The binder covers a largely hydrophobic patch on aminoacyl carrier protein 2 from Candidatus Venteria ishoeyi, formed by a helical face and neighbouring loops, with polar residues around the rim. All structures and binding changes here are computed predictions, not experimental observations.

Target: MSFNQTEIQTQVNQILASFIQKATGWEGELDPETSLINGGLIDSLSLVNVVVALQQNFSIEIGIPEITLENFDTLNAIYQMIENKLGVGCAVCEFSFF

Starting minibinder: SNIRDIVKEIRRRGLELLRNNGKDTKEPEEMADRVEKLVDDLLKGKGERDLSKEERREIFFAIAIFLLMVVEALMKANQ

Predicted structure:
């Protein structure tokens, strides 16, 4: 499937909010810079569910070396990882088709 | 310790789930061994309350990686 940056970020937000709401009952908006792991909003099982949901939603594979704090501690980090895997929002990657 | 008990239970349940579904457990079992060793090493000479934020993150991701290996093994059977 083809995704633009806005669709990616909206869908990542929906996925993360869904699991955080289930785990904590919190229904507020997630700031893209809020710490999800260091801030205690998701635990190890929630992270696994998030990874599976992201793989299914975007039809991508997230490898074990990519399961890191740098990639998953904030929404912004998750956006960047997904965008990179799909080749979206990377000016160099997009120009390479020209 | 309580963390040791949690890790042992996660190991037991994850590997049992793979066996019950006819899945190979070699790589997940090796990862579970690494998680238990990590916990033992980090608790050497101290209690759980003395674990640093960084040490807690190491355990967090080790458990997550084990669980992902279990889930991925189960998902491959469904192709």
């Amino acid at each position: 499937m083809s995704f633009n940056q806005t669709e990616i970020q909206t869908q990542v937000n929906q996925i993360l909010a869904s699991f955080i709401q289930k785990a904590t009952g919190w229904e507020g908006e997630l700031d893209p810079e809020t710490s999800l792991i260091n801030g205690g909003l998701i635990d190890s099982l929630s992270l696994v569910n998030v990874v599976v949901a992201l793989q299914q939603n975007f039809s991508i594979e997230i490898g074990i070396p990519e399961i890191t704090l740098e990639n998953f501690d904030t929404l912004n980090a998750i956006y960047q990882m997904i965008e990179n895997k799909l080749g979206v929002g990377c000016a160099v990657c997009e120009f390479s088709f020209f | 310790s309580n963390i040791r008990d949690i890790v042992k239970e996660i190991r037991r349940r994850g590997l049992e789930l793979l066996r019950n579904n006819g899945k190979d457990t070699k790589e997940p079992e090796e990862m579970a061994d690494r998680v238990e060793k990590l916990v033992d090493d980090l608790l050497k000479g101290k209690g759980e309350r003395d674990l640093s934020k960084e040490e807690r993150r190491e355990i967090f991701f080790a458990i997550a990686i084990f669980l992902l290996m279990v889930v991925e093994a189960l998902m491959k059977a469904n192709q």

The binder lays its third helix across this patch. Mutations always refer to the binder, and each variant is compared with the baseline, the best design so far.

## Variant 1

K53->R + R57->K swaps the basic residues at one end of the interface. K53 rests against target N38, while R57 hydrogen bonds to it and touches target L69. The variant is a far poorer predicted binder, with no reliable pose. Charge is conserved, so side-chain shape may matter here.

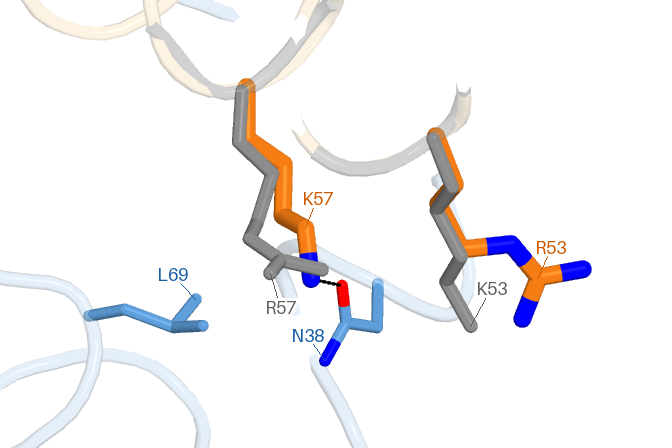
R57->K + K53->R near target N38 and L69, with old side chains gray, new ones orange and target residues blue. Dashes in these pictures mark polar contacts in a single prediction; the text counts only contacts that most of the models share.

## Variant 2

In F60->M + L67->K, the original F60 covers target I37, D43, S44 and L47, and L67 touches target L45. The result is a much poorer predicted binder that docks uncertainly. Losing a ring and putting charge beside a leucine could both hurt.

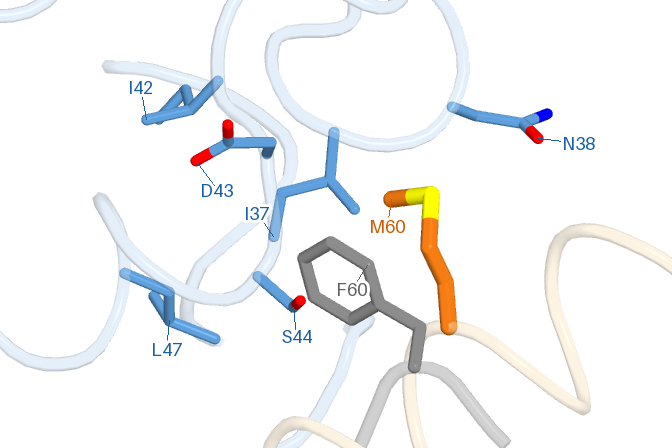
F60->M with target I37, D43, S44 and L47.

## Variant 3

I63->S + L67->F + M69->V replaces residues that meet target S44, L45 and, marginally, I64, respectively. This is a far poorer predicted binder, lacking a dependable pose. Serine and valine remove hydrophobic bulk while phenylalanine adds a rigid ring, and any of them might spoil the fit.

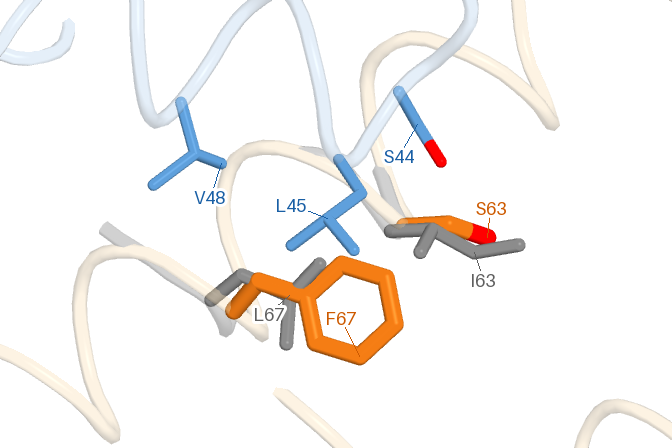
L67->F + I63->S beside target S44, L45 and V48.

## Variant 4

F60->M + F61->W + L68->V alters the core. Next to F60, F61 sits among target I37, L47, I67, T68 and L69, while L68 lies on target V48 and V51. A much poorer predicted binder results, with no convincing placement. Tryptophan may be too large, or methionine and valine may fill too little space.

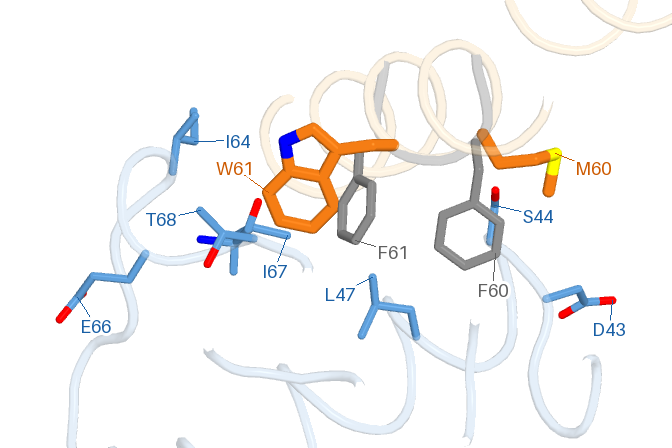
F61->W + F60->M, overlaid on the earlier pose, near target S44, L47, I64 and I67.

## Variant 5

K53->R alone changes the lysine resting on target N38. The variant is an essentially equivalent predicted binder, and the baseline stays. R53 makes no lasting target contact, so the lysine's contact seems dispensable. This points to R57->K, alone or in combination, as the trouble in variant 1.

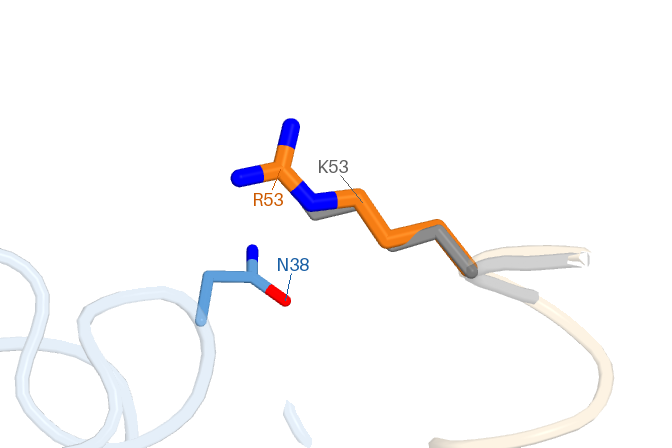
K53->R beside target N38.

## Variant 6

R57->Q + F60->M changes the arginine at target N38 and L69 and the ring over target I37, D43, S44 and L47. It is a poorer predicted binder. Q57 keeps arginine's contacts, including the hydrogen bond. M60 retains its backbone hydrogen bond to target S44 but loses target L47, which binder A64 now touches. Thinner packing at 60 is a plausible cause, though it is not isolated.

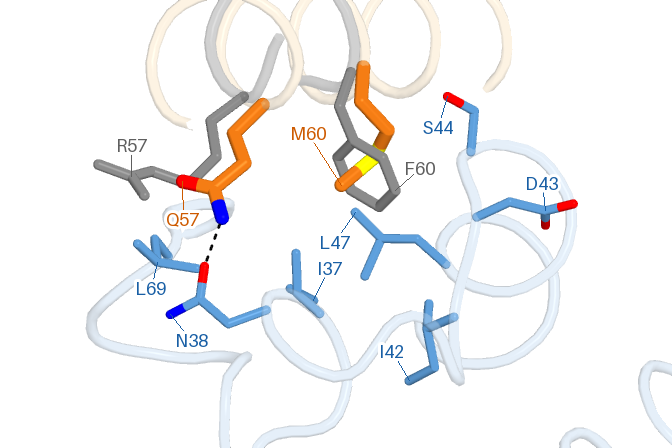
F60->M + R57->Q with target I37, N38, S44, L47 and L69.

## Variant 7

With L67->T + M69->Y, the residues replaced are a leucine on target L45 and a methionine grazing target I64. The pair gives a poorer predicted binder whose pose is uncertain. Threonine offers less nonpolar surface and suits helices less well, while tyrosine may crowd its surroundings.

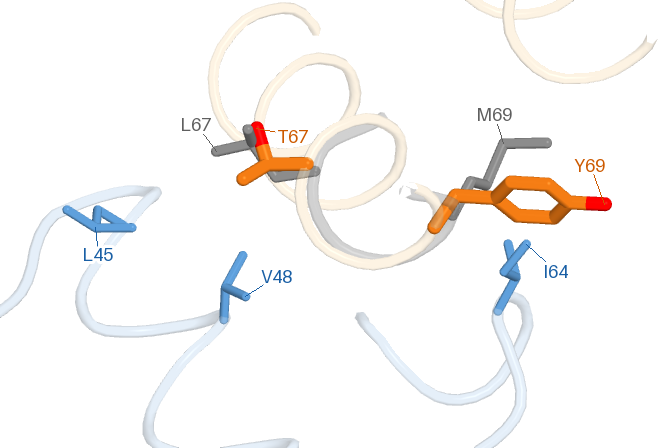
L67->T + M69->Y near target L45, V48 and I64.

## Variant 8

P28->V + M75->Q acts away from the core. P28, in the binder's second helix, has no persistent target contact, and M75 only brushes target Q56. This variant is a better predicted binder and becomes the baseline. Neither new residue engages the target steadily, so their contacts do not explain the gain. Removing a helical proline may steady the fold.

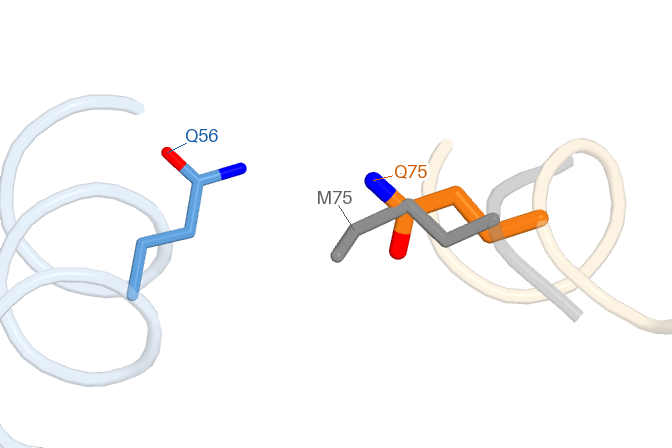
M75->Q near target Q56.

## Variant 9

A64->S + L68->V changes the alanine against target S44 and the leucine now touching target V48, V51 and I67. The outcome is a far poorer predicted binder without a trustworthy pose. A hydroxyl may be unwelcome in the close fit at 64, and valine may not reach across the hydrophobic patch.

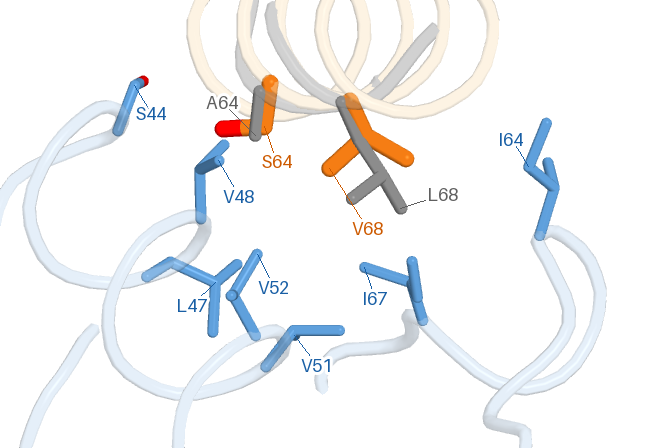
L68->V + A64->S, overlaid on the earlier pose, with target S44, V48, V51 and I67.

## Variant 10

L68->P changes only that leucine on target V48, V51 and I67. It is enough to make a much poorer predicted binder, with no reliable docking. Proline lacks both leucine's reach and a backbone NH, so it probably costs packing and distorts the binding helix.

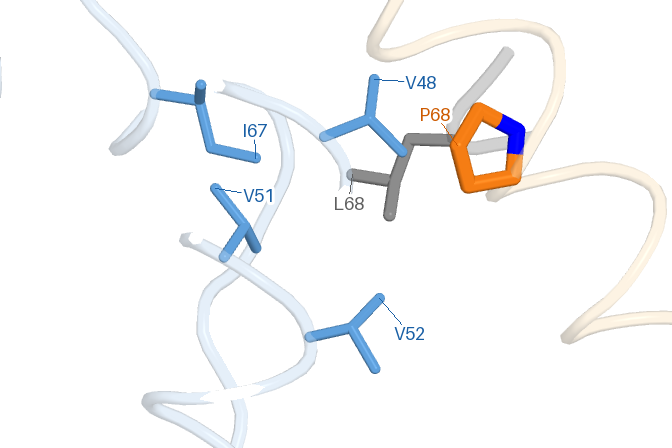
L68->P facing target V48, V51, V52 and I67.

## Variant 11

R57->L replaces the arginine that hydrogen bonds to target N38 and leans on target L69. The variant is a better predicted binder and is carried forward. L57 keeps the L69 contact without the hydrogen bond. Meanwhile binder K53 regains contact with target N38, and F60 loses a contact with target I42.

Leucine against leucine probably suits this spot better than a charged group does. That fits variant 6, where keeping the hydrogen bond was not enough.

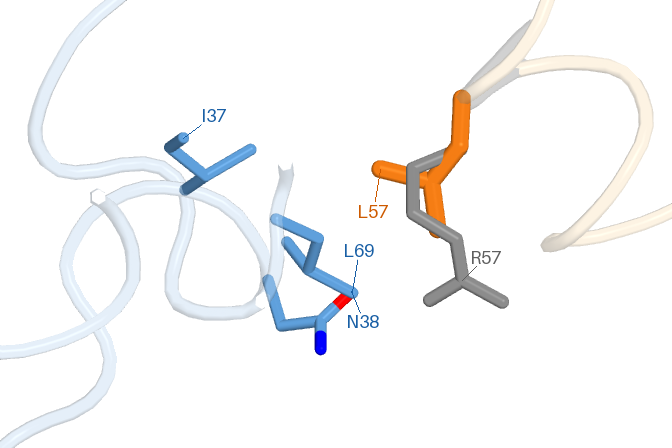
R57->L with target I37, N38 and L69.

## Variant 12

Of the residues changed in E30->K + K53->Q + E72->R, only K53 consistently touches the target, at N38. Together they yield a better predicted binder, the new baseline.

Q53 hydrogen bonds to the side chain and backbone of target N38. R72 hydrogen bonds to target Q55 and the backbone of target I62, while K30 stays off the interface. Polar anchors at both ends of the patch could explain the gain, but no single mutation can be credited.

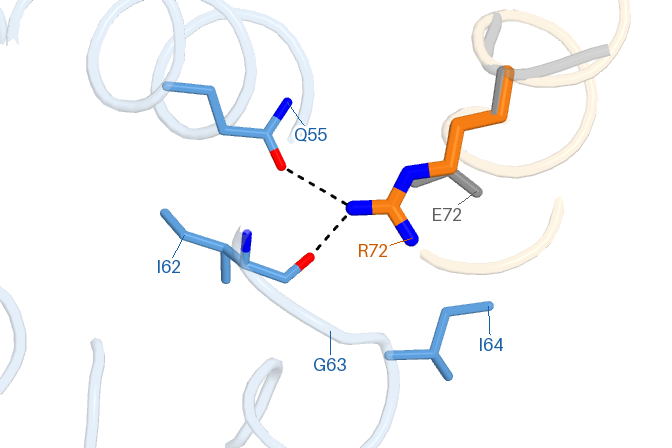
E72->R with target Q55, I62, G63 and I64.

## Variant 13

F60->L + F61->L replaces both rings, which share target I37 and L47 and extend to target S44 and L69, respectively. This is a far poorer predicted binder, and its placement is uncertain. Leucine is still hydrophobic, so the broad, flat shape of phenylalanine probably matters at one or both positions.

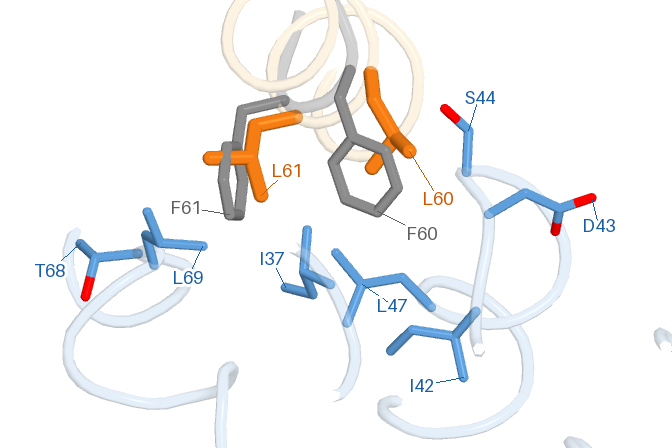
F60->L + F61->L among target I37, S44, L47 and L69.

## Variant 14

A64->I + L68->Y enlarges the residues facing target S44 and the target V48, V51 and I67 cluster. Out comes a much poorer predicted binder with no dependable pose. Extra bulk may hold the helix off the surface. With variants 9 and 10, this suggests a narrow tolerance for shape here.

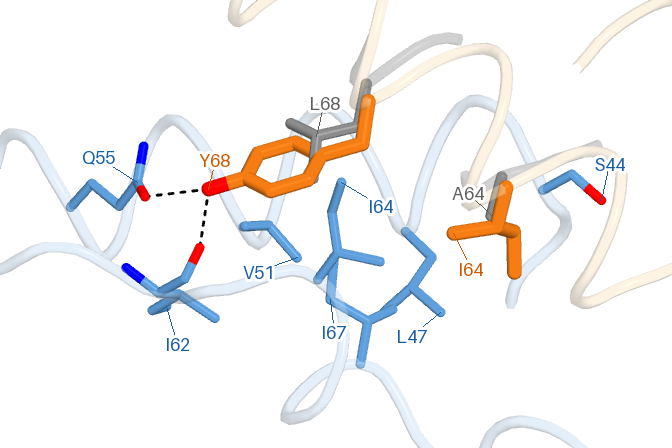
L68->Y + A64->I near target S44, L47, V51 and I67.

## Variant 15

L67->P + R72->N changes the leucine now spanning target L45 and V48 and the arginine bonded to target Q55 and I62. The variant is a far poorer predicted binder. P67 keeps V48 but loses L45, and N72 merely grazes target I64. Proline likely strains the helix, and asparagine looks too short for arginine's hydrogen bonds.

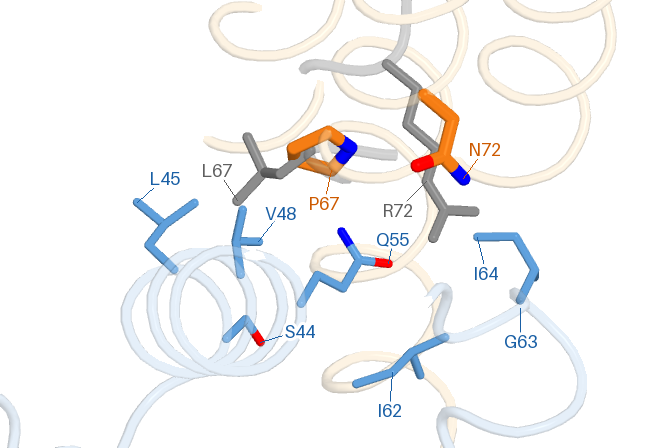
L67->P + R72->N with target L45, V48, Q55, I62 and I64.

## Variant 16

L57->V + I63->T + R72->V changes the residues at target L69, at target S44, and at target Q55 and I62. The combination is a poorer predicted binder. V57 and T63 keep their partners, but V72 has no steady contact. The lost hydrogen bonds are a likely contributor, though smaller, beta-branched side chains could also loosen the packing or the helix.

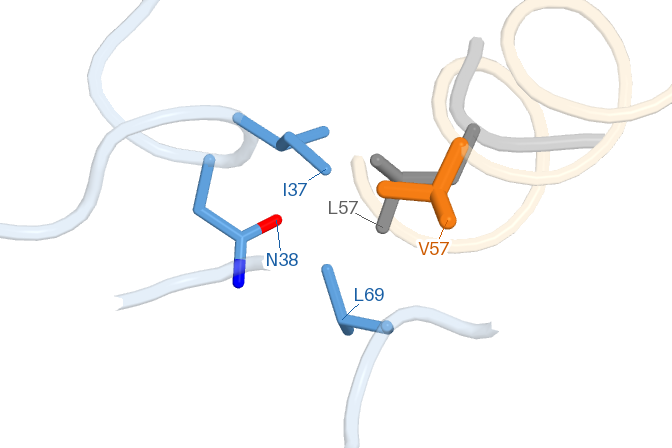
L57->V beside target I37, N38 and L69.

## Variant 17

In D41->K + Q53->K + A77->P, D41 and A77 have no regular target contact, while Q53 hydrogen bonds to target N38. This is neither a better nor a poorer predicted binder, so the baseline holds. K53 only brushes N38, and K41 and P77 stay clear. Unless the other mutations compensate, the Q53 hydrogen bonds add little, which makes R72 a likelier contributor to variant 12.

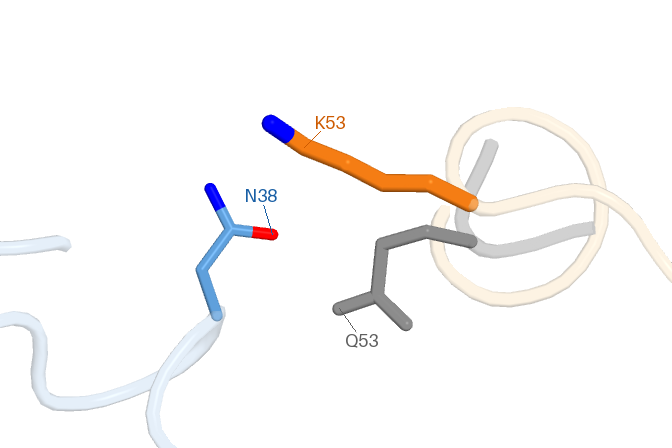
Q53->K beside target N38.

## The final design

The best design is variant 12, which carries P28->V + E30->K + K53->Q + R57->L + E72->R + M75->Q. It is a far better predicted binder than the start, with a confidently modelled interface.

Final sequence: SNIRDIVKEIRRRGLELLRNNGKDTKEVEKMADRVEKLVDDLLKGKGERDLSQEERLEIFFAIAIFLLMVVRALQKANQ

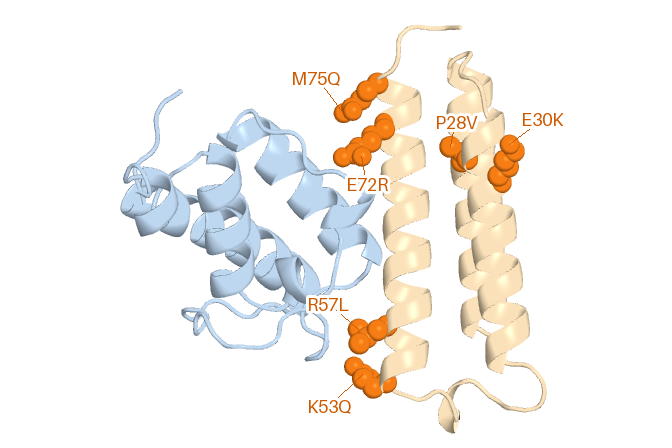
The final complex, with the target pale blue, the binder pale orange and side chains that differ from the start as orange spheres.

The predictions favor an unbroken helix with a closely fitted hydrophobic face. On the binder, that means phenylalanines at 60 and 61 over target I37 and L47, a small alanine at 64 against target S44, and leucines at 67 and 68 across target L45, V48, V51 and I67. Binder I63 adds packing on target S44, and I65 and M69 on target I64. Most of these positions changed only in groups or not at all, so their individual needs are inferred.

At the edges, the predictions favor leucine at 57 against target L69 and, less certainly, a long hydrogen-bond donor such as arginine at 72 for target Q55 and the I62 backbone. Position 53 appears tolerant of different long polar side chains. They disfavor proline in the middle of the binding helix, polar or charged replacements on its hydrophobic face, and resizing the core side chains in either direction.